Scientist: An arginine on a helix marks this site on our target, a putative bacterial pterin-4-alpha-carbinolamine dehydratase. The binder is an antibody Fv, numbered sequentially along each chain.

The target is: MVGRRGQEGAMAADEDTIEPPHGWELTGDRLHRELEFADFTEAFAFMTRVAAEAERMDHHPDWSNSYNTVTIDLVSHDAGGLTSRDQALAEAINSLVDAPDDV

The starting design is: VH: EVQLVQSGAEVKKPGASVKVSCKASGYTFTKSYMSWVRQAPGQRLEWMGYINPSSGETKYNEKFTGRVTITRDTSASTAYMELSSLRSEDTAVYYCARDKPSSAGSITGVFDYWGQGTLVTVSS VL: DIQMTQSPSSLSASVGDRVTITCRASQDVYGLVNWYQQKPGKAPKLLLYYFGKLQSGVPSRFSGSGSGTDYTLTISSLQPEDFATYFCQQALVAPYTFGGGTKVEIK

Computed backbone of the complex, before any changes:
């Protein structure tokens, strides 16, 4: 099982209860998500909204953009794995997007 | 073609509640966020909140927190906005507005289609 | 909350005039500004989104520009059907906030 990291801070580091938020995959020691938009403008508008949330939370993604595709990886580099900050940012991002395979 | 058809005008007394409906057609209801926006006479437009009709998740303008509830019925392609504890300053035209769809299902903050508006008059 | 300040609040113009309306955000909105037209008794109509993208069915005499905190809507040649109130809206963060509007009247 990849990504058996617990939550840091207010959440327990109990690996038995770790599940990625809806729309995210555990990939190695990180939460991973890929999103595809109609064009660059839509992709960049989304990234701009995510950036505002990341700055507010003082926790930032490892991410990239190629034209209409945004690839997001969440990990806490100072902790060497996942923490509660990663889960909180994943959930904030979910509030900006419906999961591609939802419903 | 995209259409948003709202329920008719309402006259209410202070302290009552109002529930406005917005029936969507011409697109996949669950693929776009729906916002509610009001406009008091001679005033600017004021965003009240949105709903993700797929998940039912909502976000509200803090100005209305505790008084506004946004819901939906996916089988009827209909969104609802209920405003409670009405006051005279709640007299306004209330609009539903579709958040322009994105292929990823993300919110866009772009209101590309609007309902015809529902006048809610609050008077004693 | 991001405040959107429009200027002017009203203007008078003749058919054929070039009209420019300005919107200023209280902080950088990174081009996430939309423009709407509203005629009396009618719902708003989207004209432009993300500062300069033209909504389908909107005439090309409408254009938008700007960056940072300052954005403009331009009507290159005012037509009789363009008498309306125009307002901007930021799309960066909730609550999505609107400008106070600019009423365009016939001279």
């Amino acid at each position: 099982m990849v990504g058996r990291r617990g939550q840091e801070g207010a959440m327990a580091a109990d690996e038995d209860t770790i599940e990625p938020p809806h729309g995210w995959e555990l990939t190695g020691d990180r939460l991973h998500r890929e999103l595809e938009f109609a064009d660059f403008t839509e992709a960049f508008a989304f990234m701009t909204r995510v950036a505002a949330e990341a700055e507010r939370m003082d926790h930032h993604p490892d991410w990239s953009n190629s034209y209409n595709t945004v690839t997001i990886d969440l990990v806490s580099h100072d902790a060497g794995g996942l923490t509660s900050r990663d889960q909180a940012l994943a959930e904030a991002i979910n509030s900006l997007v419906d999961a591609p395979d939802d419903v | 073609e995209v259409q948003l058809v709202q329920s008719g005008a309402e006259v209410k007394k202070p302290g009552a509640s109002v529930k406005v409906s917005c029936k969507a057609s011409g697109y996949t209801f669950t693929k776009s966020y729906m916002s509610w926006v009001r406009q008091a006479p001679g005033q600017r437009l004021e965003w009240m909140g949105y709903i993700n009709p797929s998940s039912g998740e909502t976000k509200y303008n803090e100005k209305f927190t505790g008084r506004v509830t946004i819901t939906r019925d996916t089988s009827a392609s209909t969104a609802y906005m209920e405003l409670s504890s009405l006051r005279s300053e709640d007299t306004a035209v209330y609009y539903c507005a579709r958040d322009k769809p994105s292929s990823a299902g993300s919110i866009t903050g772009v209101f590309d289609y609007w309902g015809q508006g529902t006048l809610v008059t609050v008077s004693s | 909350d991001i405040q959107m300040t429009q200027s002017p609040s009203s203007l008078s113009a003749s058919v054929g005039d070039r009209v420019t309306i300005t919107c200023r955000a209280s902080q950088d909105v990174y081009g996430l500004v939309n423009w709407y037209q509203q005629k009396p008794g009618k719902a708003p109509k989207l004209l432009l989104y993300y500062f300069g993208k033209l909504q389908s069915g909107v005439p090309s005499r409408f254009s938008g520009s700007g960056s940072g905190t300052d954005y403009t809507l331009t009507i290159s040649s005012l037509q009789p059907e363009d008498f309306a109130t125009y307002f901007c809206q930021q799309a960066l963060v909730a609550p999505y906030t609107f400008g106070g509007g600019t009423k365009v009247e016939i001279k």

Colleague: Every structure here is computed, and every effect comes from a model's assessment of the interface, with nothing measured. Each mutant is compared with the reference, the best design so far.

Scientist: After light L32R, does predicted binding go down?

Colleague: Yes, it goes down. Light Leu32 rests against target Ala45, Thr48 and Arg49. The mutant can't be placed reliably, but a positive charge beside target Arg49 is plausibly unwelcome.

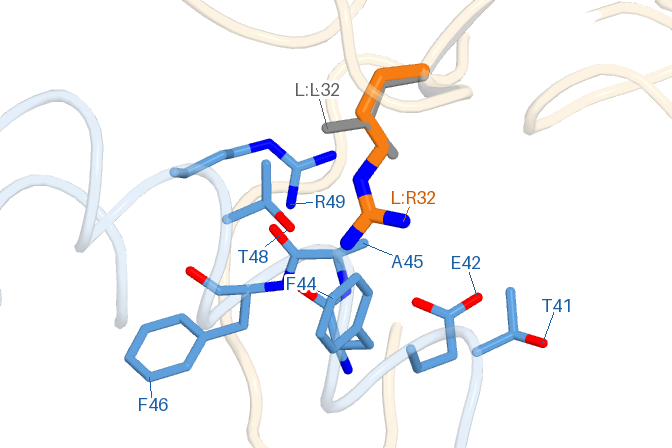
Light L32R on the earlier pose, with the old side chain gray, the new orange, and target residues including Ala45, Thr48 and Arg49 blue. Each close-up shows one of several predicted models, with close polar atoms joined by dashes; the description keeps to bonds found in a majority of the models.

Scientist: Is heavy T108S likely to make the binder stickier?

Colleague: No, it's predicted unchanged, so the reference stays. Heavy Thr108 hydrogen-bonds to target Arg49 through its backbone, which serine could also do, though the mutant's geometry is uncertain.

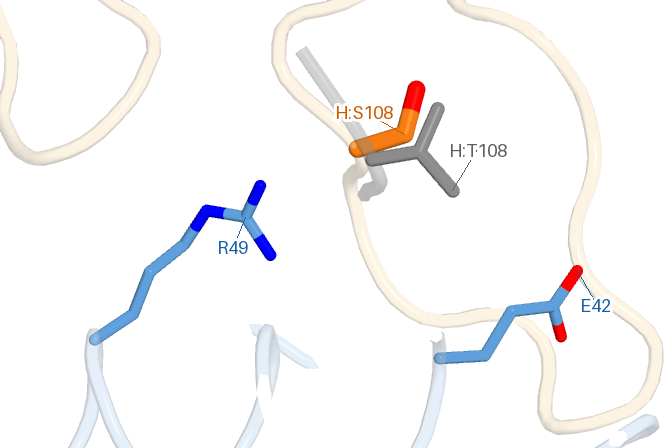
Heavy T108S near target Glu42 and Arg49.

Scientist: Where does heavy S102P/light L92N land relative to the reference?

Colleague: Below it in the predictions. Heavy Ser102 only grazes target Phe37 and Glu42, while light Leu92 packs against target Thr48. With no dependable mutant structure, neither swap can be singled out.

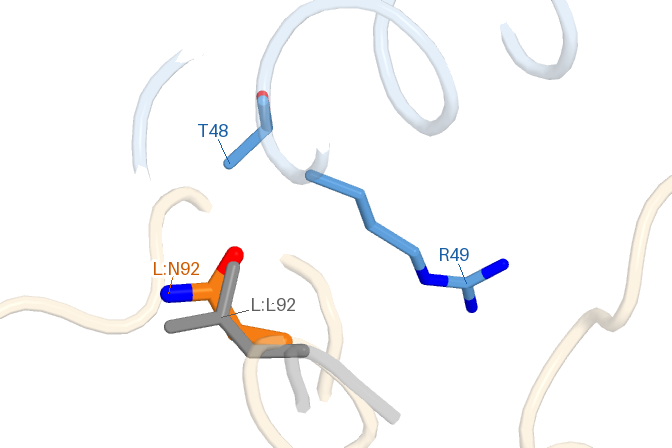
Light L92N near target Thr48 and Arg49.

Scientist: After heavy Y33G/T108A, does predicted binding drop?

Colleague: No, it rises sharply, and this becomes the reference. Heavy Ala108 keeps the backbone bond to target Arg49 and adds packing and a backbone-to-backbone hydrogen bond with target Leu96. Heavy Tyr33 skims target Ser95 through Asp98; glycine brushes only the last.

Light Phe51 gains packing against target Thr41 and Phe44, and light Lys53 a salt bridge to target Glu42, while heavy Ser103, Ser106 and Ile107 lose contacts. Smaller side chains may let the interface resettle, but the swaps share the credit.

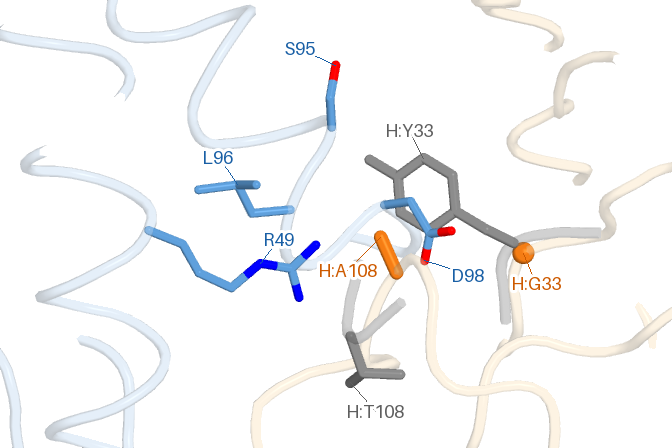
Heavy Y33G/T108A, with the old binder laid onto the new pose, near target Arg49, Leu96 and Asp98.

Scientist: Is heavy Y50P/light L92G likely to make it stickier?

Colleague: No, it's predicted to be far less sticky. Heavy Tyr50 lies against target Ser95 and Asp98, and light Leu92 against target Thr48, Arg49 and Ala52. The new arrangement is uncertain, but losing both large side chains probably strips away that packing.

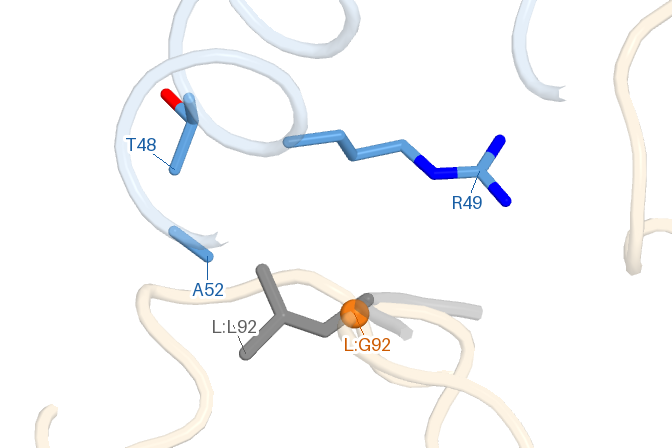
Light L92G near target Thr48, Arg49 and Ala52.

Scientist: Where does heavy N52I land?

Colleague: Below the reference, as modelled. Heavy Asn52 hydrogen-bonds to the backbone of target Asp98, which isoleucine's side chain cannot do. Heavy Ala108 also loses its hold on target Leu96, and heavy Ala104 its bond to target Glu36, although heavy Ser103 regains one to target Ala38.

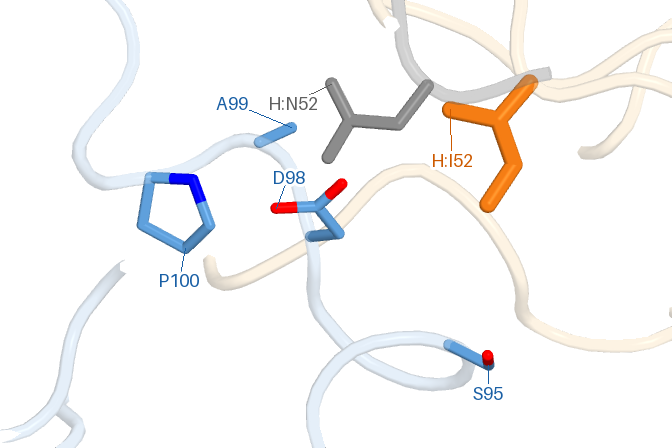
Heavy N52I near target Ser95 and Asp98.

Scientist: Does predicted binding fall after heavy I107L?

Colleague: No, it goes up, giving a new reference. Isoleucine makes only glancing contacts, whereas leucine settles against target Phe37 and Glu42, perhaps because branching farther from the backbone fits better. Hydrogen bonds also appear from heavy Asn52 to the target Ala99 backbone and from heavy Ser102 to target Glu42.

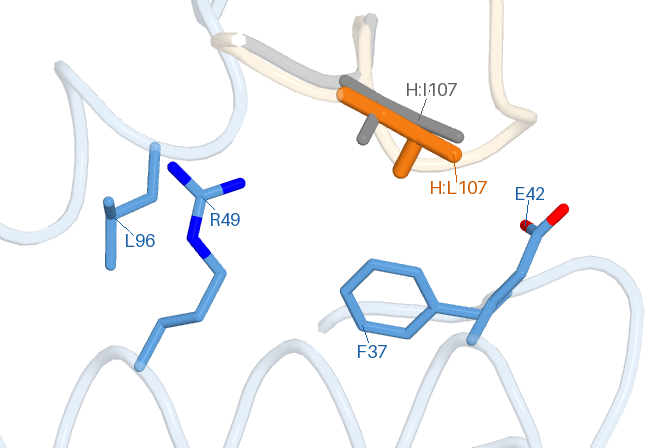
Heavy I107L near target Phe37, Glu42, Arg49 and Leu96.

Scientist: Is light Y96F likely to be stickier?

Colleague: No, it's predicted less sticky. Removing the hydroxyl removes a hydrogen bond to target Arg49, and the remaining ring hardly reaches that residue. Bonds from heavy Asn52, heavy Ser54 and light Tyr49 disappear too.

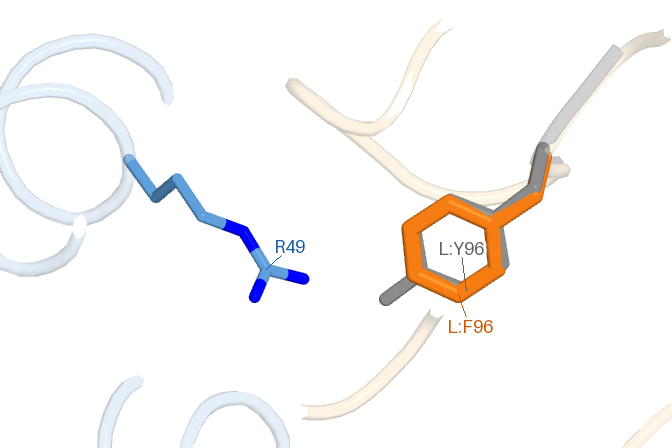
Light Y96F beside target Arg49.

Scientist: And where does light Y96W land?

Colleague: On par in the predictions, so tyrosine stays. Tryptophan packs against target Arg49, which may offset losing the hydrogen bonds that light Tyr96 and the light Leu92 backbone make to it.

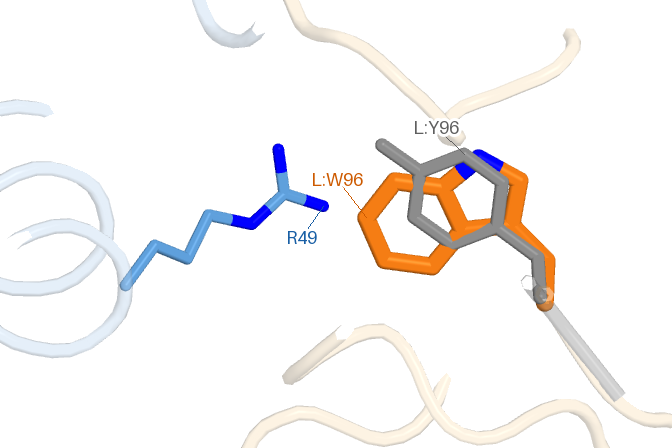
Light Y96W beside target Arg49.

Scientist: After heavy S54W/light K53H, does predicted binding go down?

Colleague: Yes, a long way. Heavy Trp54 keeps contact with target Pro100 and reaches target His22, but loses serine's bond to the target Asp101 backbone. Light His53 still meets target Thr41, without lysine's salt bridges to target Asp39 and Glu42. Mostly neutral histidine probably suits that acidic patch poorly, though either swap could be responsible.

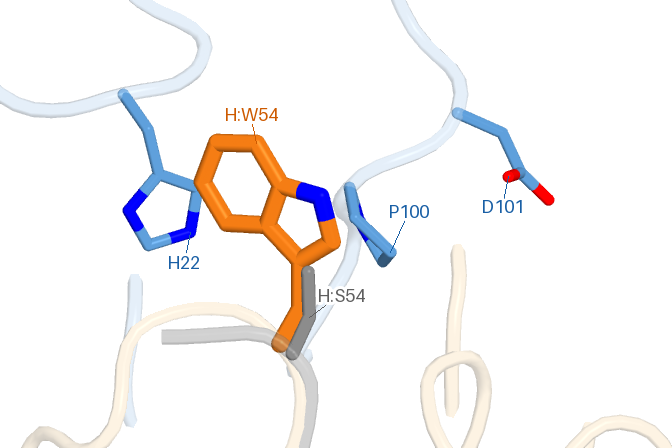
Heavy S54W near target His22, Pro100 and Asp101.

Scientist: Is light L32F/V93T likely to be stickier?

Colleague: No, it's expected to be much less sticky. Light Leu32 sits against the target helix, while light Val93 scarcely meets target Ala52 and Glu53. Phenylalanine may crowd the helix, but there's no trustworthy structure to confirm that.

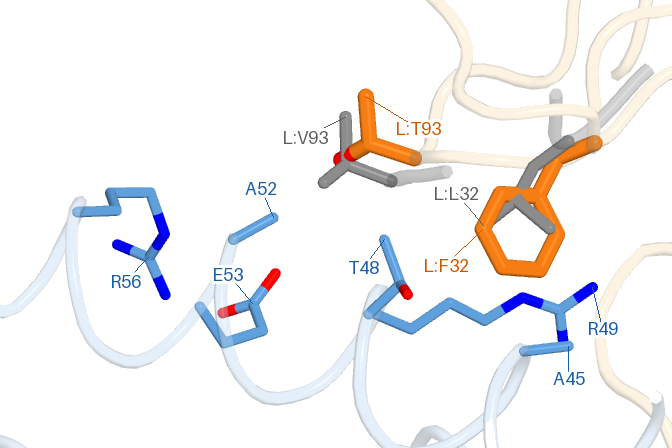
Light L32F/V93T near target Ala45, Thr48, Arg49, Ala52 and Glu53.

Scientist: Where does light Y50E land?

Colleague: Below the reference, by prediction. Glutamate keeps the packing against target Ala45 but loses tyrosine's hydrogen bond to target Arg49. Heavy Ser102 and light Tyr49 also lose bonds to target Glu42, suggesting that another acid unsettles this area.

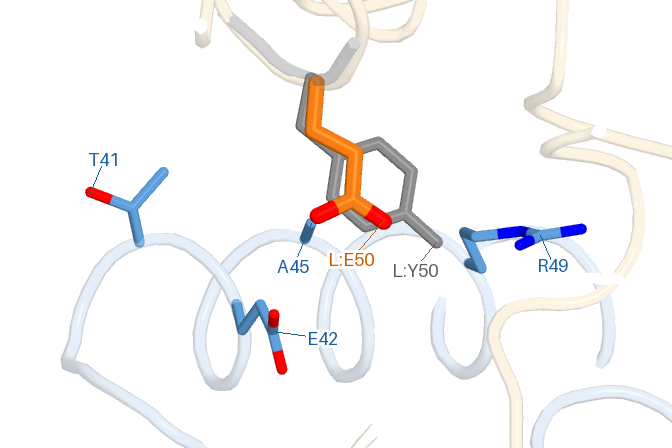
Light Y50E near target Glu42, Ala45 and Arg49.

Scientist: Does predicted binding drop with heavy A108D?

Colleague: Yes, steeply. Aspartate forms a salt bridge with target Arg49 but sits near the like-charged target Asp98, and alanine's packing and backbone bond with target Leu96 are gone. Repulsion and poorer fit seem to outweigh the new pairing.

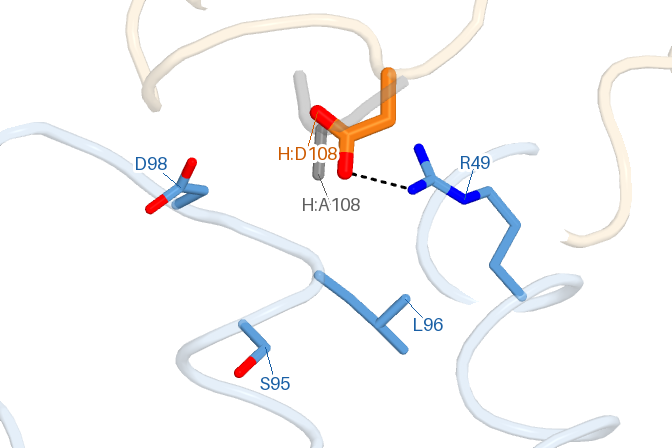
Heavy A108D near target Arg49, Leu96 and Asp98.

Scientist: Is heavy A104F/light L92W likely to be stickier?

Colleague: No, it's computed to be far less sticky. Heavy Ala104 nestles against target Leu35 and Phe37 and pairs backbones with target Glu36; light Leu92 contacts target Arg49 and Ala52. Either ring may be too bulky, though the mutant's placement is unresolved.

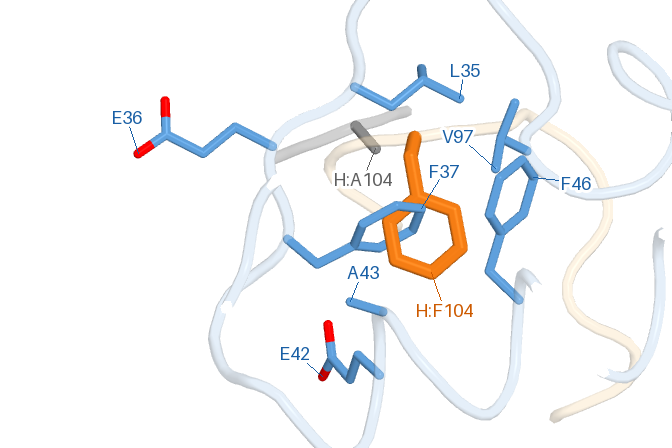
Heavy A104F on the earlier pose, near target Leu35, Glu36 and Phe37.

Scientist: Where does heavy G105I/light A91V land?

Colleague: Above the reference in the predictions, so it takes over. Heavy Gly105 merely brushes target Val97, whereas isoleucine covers the nonpolar target residues Phe37, Val97 and Ala99. Light Val91 keeps alanine's backbone bond to target Arg49. Other contacts shift: heavy Ser103 gains packing against target Phe37, and heavy Asn52 loses its bond to target Ala99. Covering that patch is a plausible cause, but neither swap is isolated.

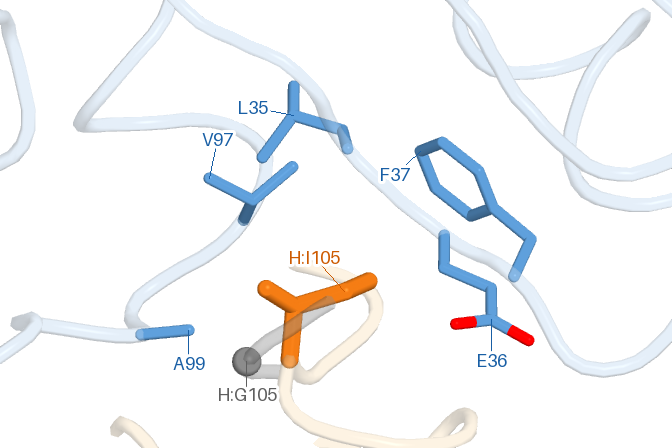
Heavy G105I near target Phe37, Val97 and Ala99.

Scientist: After heavy S102Y, does predicted binding go down?

Colleague: No, it stays level, and serine is kept. Hydrogen bonds to target Glu42 and the target Ala38 backbone give way to packing along target Glu36, Phe37 and Ala38, apparently an even trade.

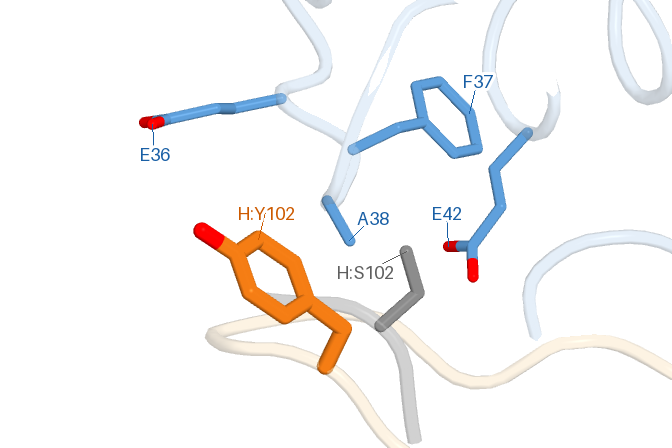
Heavy S102Y near target Glu36, Phe37, Ala38 and Glu42.

Scientist: Is heavy S106A/light V91Q likely to be stickier?

Colleague: No, it's predicted far less sticky. Heavy Ala106 touches target Asp98 but loses the backbone pairing with target Val97. Light Gln91 keeps its backbone bond to target Arg49 and adds packing there, while light Tyr50 loses its bond to that arginine. With gains and losses mixed, the contacts don't explain so large a drop.

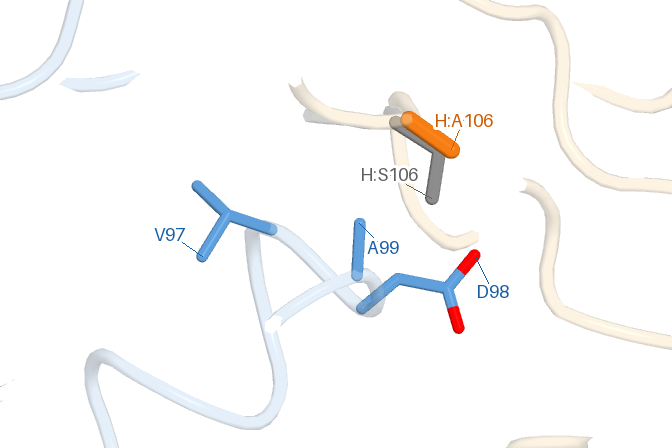
Heavy S106A near target Val97, Asp98 and Ala99.

Scientist: Which design comes out best overall?

Colleague: The one carrying heavy Y33G/G105I/I107L/T108A and light A91V. It's predicted to be far better than the start, with moderate confidence in its interface.

Its sequence is: VH: EVQLVQSGAEVKKPGASVKVSCKASGYTFTKSGMSWVRQAPGQRLEWMGYINPSSGETKYNEKFTGRVTITRDTSASTAYMELSSLRSEDTAVYYCARDKPSSAISLAGVFDYWGQGTLVTVSS VL: DIQMTQSPSSLSASVGDRVTITCRASQDVYGLVNWYQQKPGKAPKLLLYYFGKLQSGVPSRFSGSGSGTDYTLTISSLQPEDFATYFCQQVLVAPYTFGGGTKVEIK

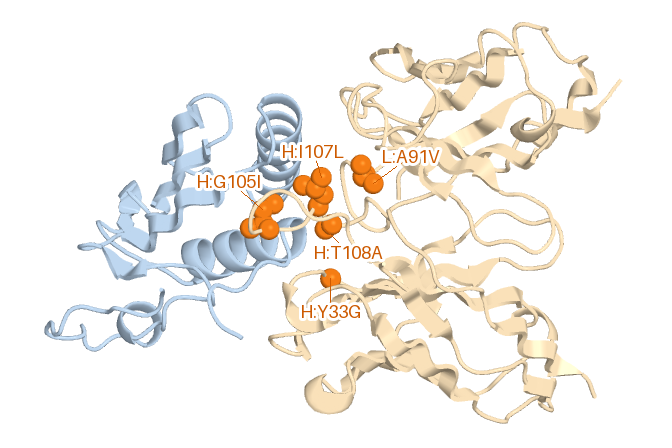
The final complex, with the target pale blue, the binder pale orange and the changed side chains as orange spheres.

Scientist: So what does this target want from a binder?

Colleague: The predictions favor neutral partners around target Arg49: backbone bonds from heavy Ala108 and light Val91, hydrogen bonds from light Tyr50 and Tyr96, and packing from light Leu32. Tryptophan also serves at light 96. They favor aliphatic side chains at heavy 105 and 107 over target Phe37, and a small, uncharged residue at heavy 108 against target Leu96. Light Lys53 complements target Asp39 and Glu42, light Leu92 rests on the helix, and heavy 102 accepts serine or tyrosine.

They disfavor acids at heavy 108 or light 50, despite the nearby arginine, as well as arginine at light 32, phenylalanine at light 96 and isoleucine at heavy 52. Bulky rings at light 32, light 92 or heavy 104 also look risky, though that evidence comes only from paired swaps.